What makes a better nanobody against an ABM domain-containing protein

Target, an ABM domain-containing protein: MIDALIDEPVTLINAFTVPVDEAERFLHRWKDNARIMARQPGFLQARMYRSLVDDVELRFINVAEWESGKALDAARANPEFRASALRIVDDPDLHVTPRPVVYQVALEVQPGDLL

Starting nanobody, numbered sequentially along the chain: QVQLQESGGGLVQAGGSLRLSCTTSGFINMFQTLSWFRQAPGEEREFVGAILIHGTGTDYADSVKGRFTISRDNAKNTFYLQMNSLKTEDTAVYYCAASFLLSSTKPEDYVYWGQGTQVTVSS

The predicted pose of the binder on its target:
Amino acid sequence: MIDALIDEPVTLINAFTVPVDEAERFLHRWKDNARIMARQPGFLQARMYRSLVDDVELRFINVAEWESGKALDAARANPEFRASALRIVDDPDLHVTPRPVVYQVALEVQPGDLL
Amino acid sequence: QVQLQESGGGLVQAGGSLRLSCTTSGFINMFQTLSWFRQAPGEEREFVGAILIHGTGTDYADSVKGRFTISRDNAKNTFYLQMNSLKTEDTAVYYCAASFLLSSTKPEDYVYWGQGTQVTVSS
């Protein structure tokens, strides 16, 4: 069973390679997926980061915080989410390469911390 | 698009070994889990085992644990099911499938499926 981390807070980091001329279409599709994700139980927040330069390999990075891995899996099982994710995958005008990996916080630092 | 294609099935004697391949293409990295299922005639699809796409974690059904091993070759975009000590009850069509979930043995949680490859174990 791959369940050792499923009851603890997780961070889903999804890094994307996106062709320059597809950025607007990608973000439009992603907003639809993000709206569904934001309504799921256990969703905490997400930020989509866009590189300040156009020629980097990983132009967009979405960082999503979830209360638990179980909450994340339940959201991914949602039929509306699955349909929205597949629209990105199946869009013939998008040549996006996603890499979603699940993380735990290993270190957290605040201003003024004496580590 | 994600495409999954199984190969390597065939006829084998009980006690023998066989290695199945699942060649992937497209956006496989969008998913979390690649799993093997099997289906004997008149039965529902049965979970065999799973591997994390973004890691090394594996999981197996009790009926195959210790006999079957899932592995991958990233350079070839291929996942493998090594089946050892085969039994007549292992006879089935074997499928690979991809899911967005980290953990599931339920076929309805798998989004893309291969067409299947027949494994027949004779006594």

Nothing was assayed, so all structures and binding effects here are model predictions.

1. The first candidate was M30I+L102M. Met30 in CDR1 lay against the target's Ala85, Val89 and Pro98, while Leu102 in CDR3 touched target Asp73 and Val102, its backbone hydrogen-bonded to Asp73. In predicted binding, the pair was an improvement over the start and became the current lead. Both new residues kept the same partners. The binder's Asp109 gained a backbone hydrogen bond to target Arg82, and its Gln1 lost one to target Val89. These contacts did not clearly explain the gain.

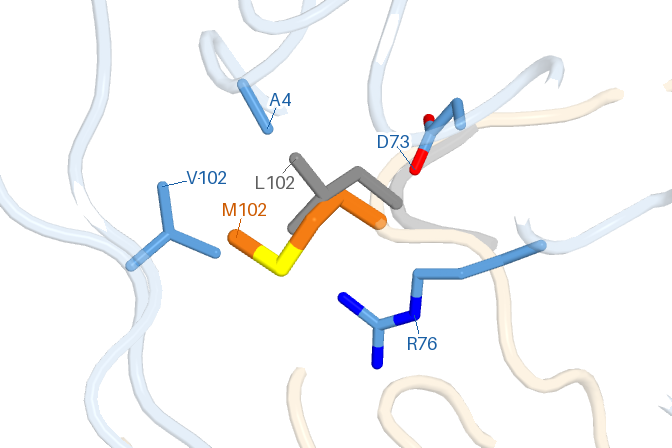
L102M near target Asp73, Arg76 and Val102, with the old side chain gray, the new one orange and target residues blue. These views use one predicted model apiece and draw its polar contacts as dashes; the text follows the consensus of the predictions, so the two can differ.

2. F100N+S103D changed two CDR3 residues. Phe100 rested on target Phe81, Arg82 and Ala85 and bonded through its backbone to Arg76, while the Ser103 backbone bonded to target Asp73. Predicted binding went down sharply, and the model could not place the binder reliably. Losing aromatic packing and putting a negative charge near target Asp73 were both plausible causes.

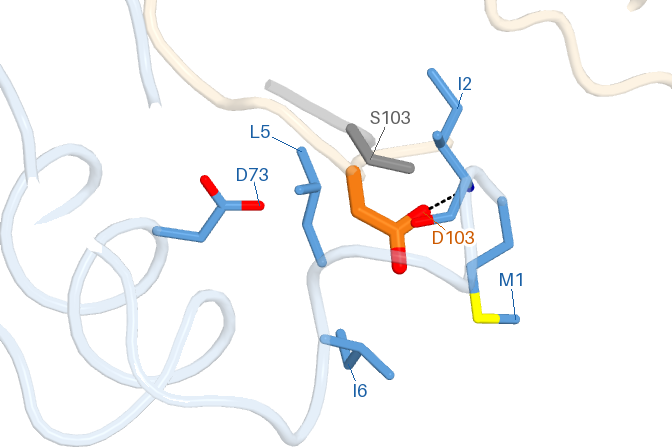
S103D with target Ile2, Leu5 and Asp73.

3. S103G+V111D altered the same serine along with CDR3's Val111, which leaned on target Arg82. Applied to the current lead, it yielded a far looser binder in the model. Gly103 only grazed target Met1 and Ile2. Asp111 formed a salt bridge with target Arg82, but the binder's Asp109 lost its bonds to that arginine, and Met102 left target Val102. Glycine may have made the loop too flexible, or the two aspartates may have competed.

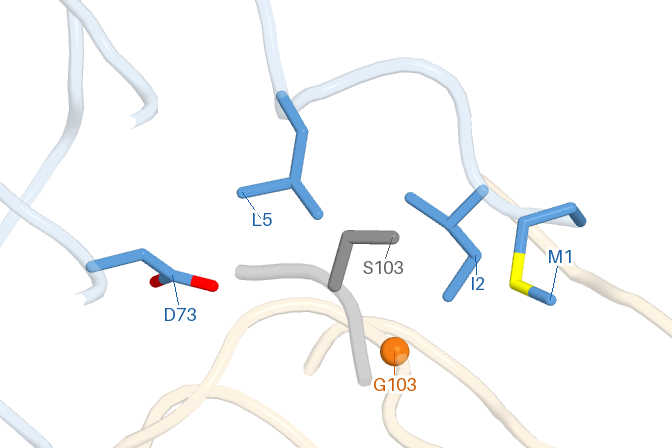
S103G with target Met1, Ile2, Leu5 and Asp73.

4. I30W+S103T replaced the isoleucine lying on target Ala85, Val89 and Pro98 and the serine bonded to target Asp73. Given this pair, the model expected improved binding, and it became the current lead. The binder's Trp30 spread across target Phe16, Ile88, Val89, Val96 and Pro98. Thr103 kept the backbone bond and added packing on target Ile2 and Leu5. Both probably buried more hydrophobic surface, though their shares could not be separated.

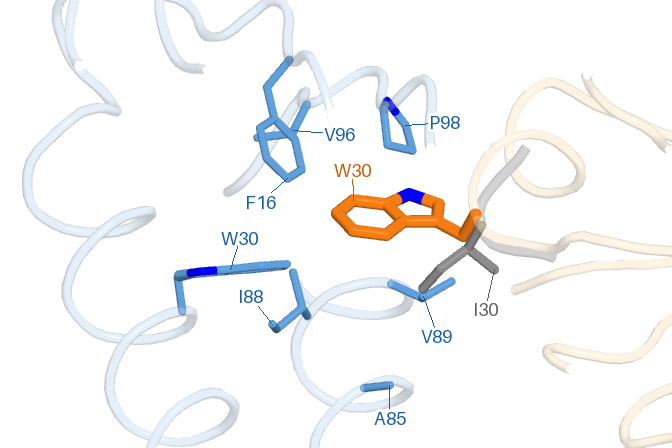
I30W with target Phe16, Ile88, Val89, Val96 and Pro98.

5. W30P+T58A exchanged that tryptophan, seated in its hydrophobic patch, and CDR2's Thr58, which brushed target Met1 and Ile2. The variant was predicted to associate less readily than the current lead. Pro30 reached only target Val89 and Pro98, and Ala58 stayed peripheral. The binder's Phe27 picked up target Val96, Thr97 and Pro98, apparently too little to make up for the missing indole ring.

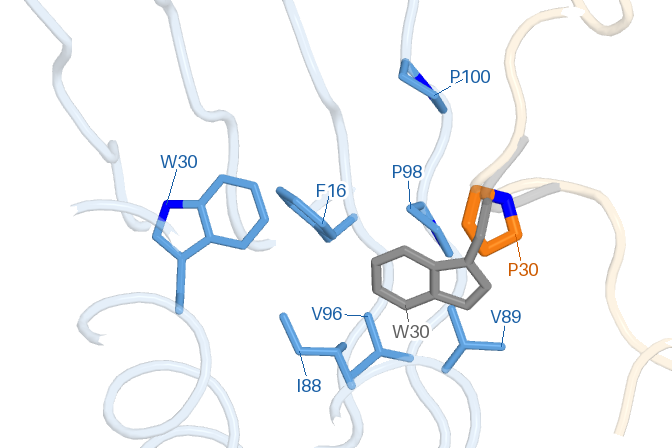
W30P with target Phe16, Ile88, Val89 and Pro98.

6. D59L+V111I involved CDR2's Asp59, in faint contact with target Ile2, and Val111, which sat on target Arg82 and Leu86. When it was tried, modelled binding held steady, so the current lead stayed. Leu59 settled against target Ile2, and Ile111 kept the valine's partners. Extra hydrophobic bulk seemed to offer little at these positions.

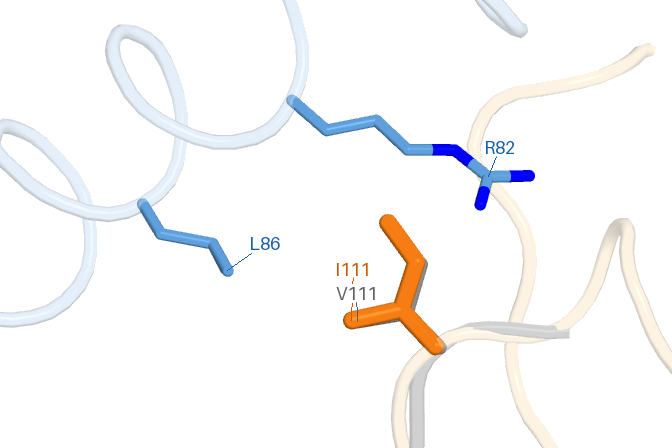
V111I with target Arg82 and Leu86.

7. L101A+V111D shortened CDR3's Leu101, which touched target Asp73, Arg76 and Ala77, and replaced the valine on target Arg82 and Leu86. For predicted binding, it was neither a gain nor a loss, and it was not kept. Ala101 still met target Arg76 and Ala77, while Asp111 salt-bridged Arg82 and touched Leu86. Tolerance of Asp111 here cast suspicion on the glycine in candidate 3, although the backgrounds differed.

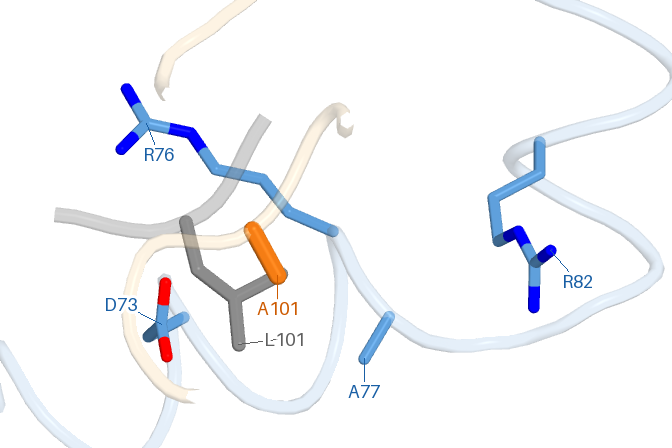
L101A with target Asp73, Arg76 and Ala77.

8. Q32W+H54Y enlarged two residues. CDR1's Gln32 touched target Arg76 and hydrogen-bonded to the backbone of target Pro100, and CDR2's His54 lay on target Arg99 and Pro100. Computed binding went down steeply. Trp32 traded the hydrogen bond for wider packing that included target Leu12, Leu72 and Val102, and Tyr54 bonded to the backbone of target Pro98. Meanwhile, Met102 lost target Val102 and Thr103 lost its bond to target Asp73, suggesting that the added bulk displaced CDR3.

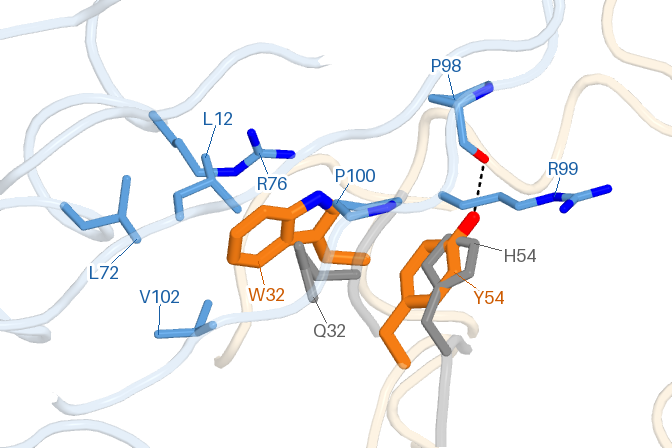
Q32W+H54Y with target Leu12, Leu72, Arg76, Pro98 and Pro100.

9. W30F+L101A trimmed the tryptophan that reached target Phe16 and the leucine on target Asp73, Arg76 and Ala77. It produced a much looser predicted binder than the current lead. Phe30 kept the rest of the patch but missed Phe16, Ala101 scarcely met the target, and Asp109 lost its bonds to target Arg82. Since Ala101 had been tolerated in candidate 7, the smaller ring was the likelier cause.

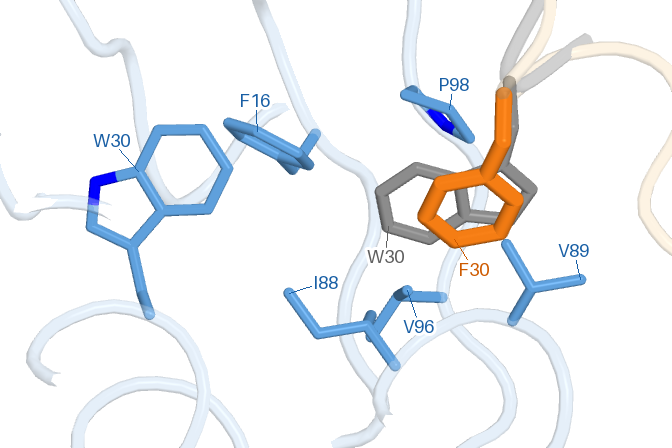
W30F with target Phe16, Ile88, Val89 and Val96.

10. W30M+L101N revisited those residues, one in the hydrophobic patch and one on the target helix carrying Asp73. The model expected greatly diminished binding. Met30 missed target Phe16 and Val96. Asn101 hydrogen-bonded to target Arg82 and the Asp73 backbone, but the binder's Phe100 and Thr103 lost their backbone bonds. The new polar contacts apparently could not offset an underfilled patch and a less securely held CDR3.

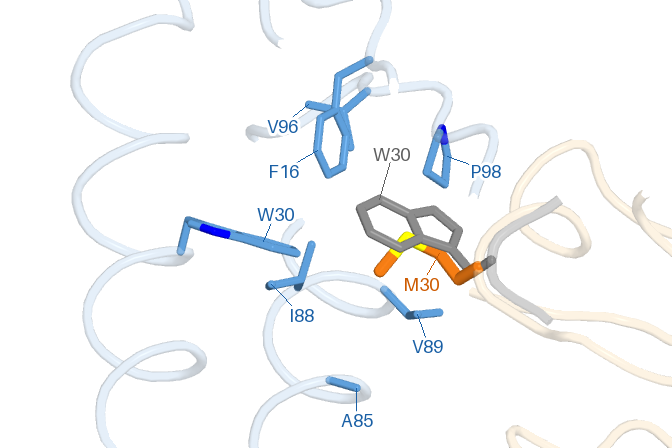
W30M with target Phe16, Ile88, Val96 and Pro98.

11. F100N+L101Q put amides in place of Phe100, then resting on target Arg76, Phe81, Ala85 and Leu86, and Leu101, on target Asp73, Arg76 and Ala77. This variant associated far less readily than the current lead in the model. Asn100 touched only target Arg76, Gln101 kept Asp73 and Ala77, and the binder's Asp109 lost its salt bridge. With candidate 2, this suggested that position 100 needed its hydrophobic ring, though F100N was never tested alone.

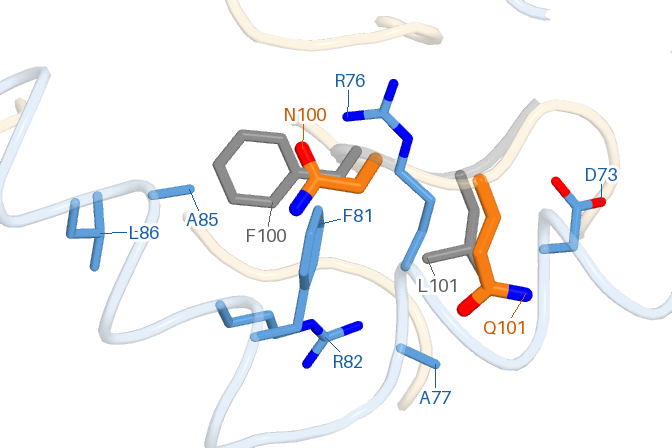
F100N+L101Q with target Arg76, Phe81, Ala85 and Leu86.

12. Q32W+D59R replaced the glutamine that met target Arg76 and Pro100 and the aspartate that skimmed target Ile2. With these in place, binding dropped, according to the model. Arg59 remained marginal, while Trp32 packed on target Leu12, Arg76, Pro100 and Val102. As in candidate 8, Met102 and Thr103 each lost a contact, strengthening the inference that tryptophan here crowded CDR3.

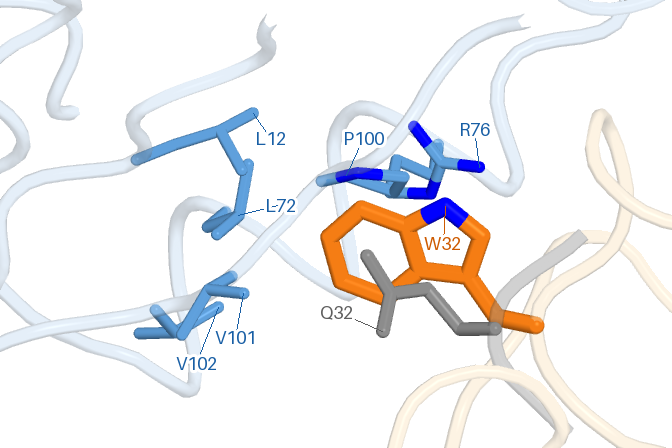
Q32W with target Leu12, Arg76, Pro100 and Val102.

13. Q32L+H54F swapped the same glutamine and the histidine on target Arg99 and Pro100 for nonpolar residues. In terms of predicted binding, it was level with the current lead, which was retained. Leu32 lay on target Arg76 and Pro100, Phe54 added target Val101, and CDR3 kept its contacts. The glutamine's hydrogen bond therefore looked replaceable, at least with a side chain of modest size.

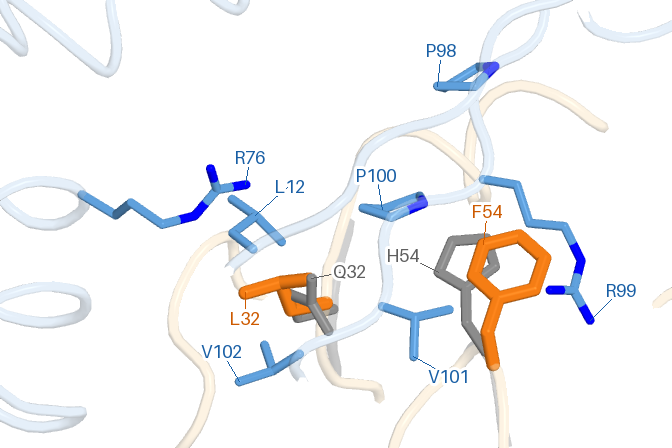
Q32L+H54F with target Arg76, Arg99, Pro100 and Val101.

14. T58N+D59Y changed two CDR2 residues that only brushed the target's N-terminus. Predicted binding stayed put, and neither substitution was carried forward. Asn58 and Tyr59 hardly reached target Met1 and Ile2, respectively, and His54 lost target Arg99. Both substituted positions were probably too peripheral to matter much.

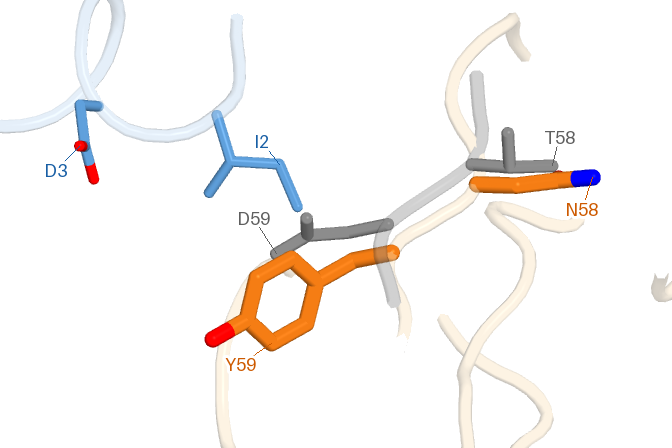
T58N+D59Y with target Ile2 and Asp3.

15. D59Y+M102I altered the aspartate near target Ile2 and the methionine on target Gly69, Asp73 and Val102. It gave a binder computed to be equivalent to the current lead, which stayed. Tyr59 packed against target Ile2, and Ile102 lost target Gly69 but kept the other contacts, including the backbone bond. Position 102 seemed to accept several aliphatic shapes.

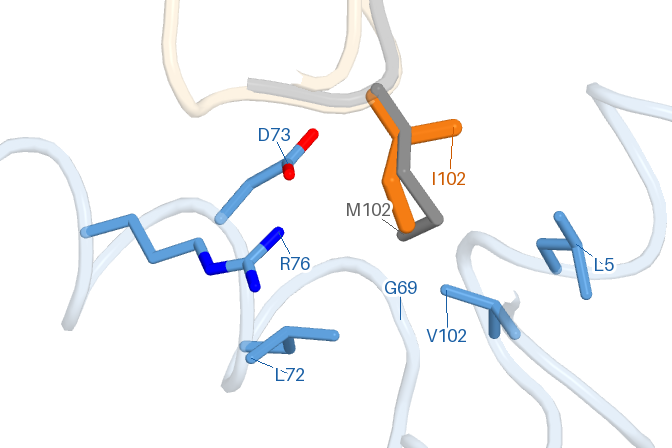
M102I with target Gly69, Asp73 and Val102.

16. F27I+Q32M changed CDR1's Phe27, which touched target Val89, and Gln32, beside target Arg76 and Pro100. Given these substitutions, the model expected much weaker binding. No dependable pose emerged, so contacts could not explain the result. Tolerance of the similarly sized Leu32 hinted that losing Phe27 mattered more, perhaps for the loop's shape.

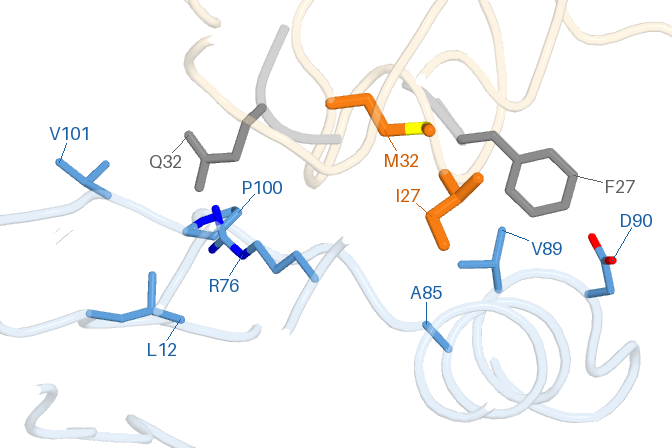
F27I+Q32M laid onto the current lead's pose, with target Arg76, Val89 and Pro100.

17. Q32Y+M102K replaced the glutamine bonded to target Pro100 and the methionine on target Gly69, Asp73 and Val102. The variant was predicted to associate far less readily than the current lead. Tyr32 hydrogen-bonded to target Arg76, while Phe100 lost its bond to that arginine and its packing on target Phe81. Lys102 left the methionine's site and salt-bridged target Asp3, close to the positive Arg76. Charge repulsion, lost packing and bulk at position 32 could all have contributed.

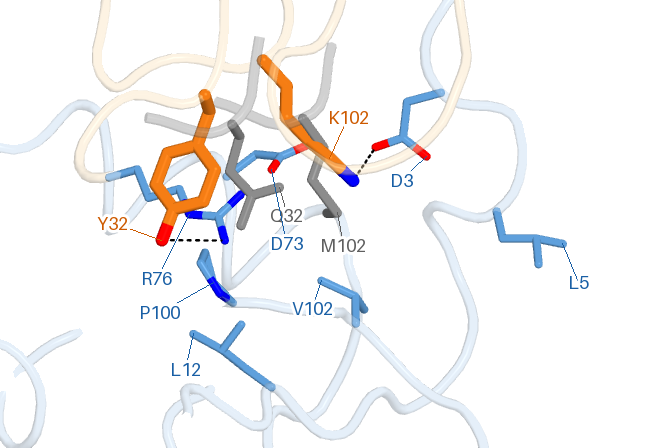
Q32Y+M102K with target Asp3, Asp73, Arg76 and Pro100.

The best design overall was candidate 4, carrying M30W+L102M+S103T relative to the start. Its predicted binding was far better than the starting nanobody's, and its interface was modelled with moderate confidence.

Final sequence: QVQLQESGGGLVQAGGSLRLSCTTSGFINWFQTLSWFRQAPGEEREFVGAILIHGTGTDYADSVKGRFTISRDNAKNTFYLQMNSLKTEDTAVYYCAASFLMTSTKPEDYVYWGQGTQVTVSS

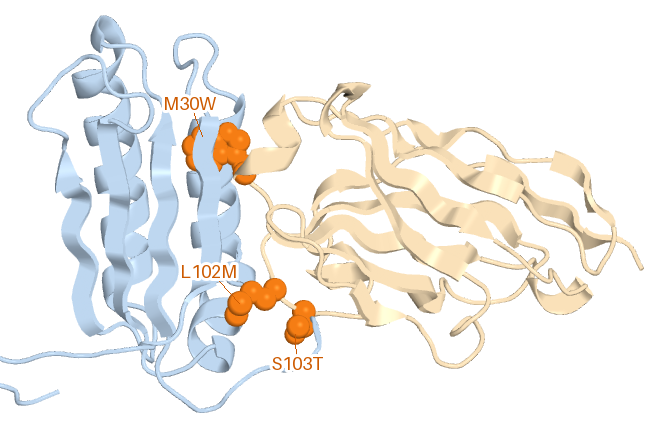
The final complex, with the target pale blue, the binder pale orange and side chains that differ from the start as orange spheres.

Because substitutions came in pairs, the preferences at single positions remained inferences. The predictions favored two aromatic anchors on the binder: Trp30, large enough to reach target Phe16 in the patch around Val89 and Pro98, and Phe100, against target Phe81, Ala85 and Leu86. They also favored an aliphatic residue at 102 and threonine at 103, with CDR3 backbone bonds to target Asp73 and Arg76 and the Asp109 salt bridge to target Arg82 intact. Binder position 32 suited a medium side chain such as glutamine or leucine, and Phe27 appeared worth keeping, while 58, 59 and 111 offered latitude but no evident gain.

The predictions disfavored smaller residues at binder position 30, large aromatics at 32, polar amides at 100 and possibly 101, lysine at 102, and glycine or aspartate at 103. New contacts did not improve predicted binding when they came at the cost of CDR3's hold on the target.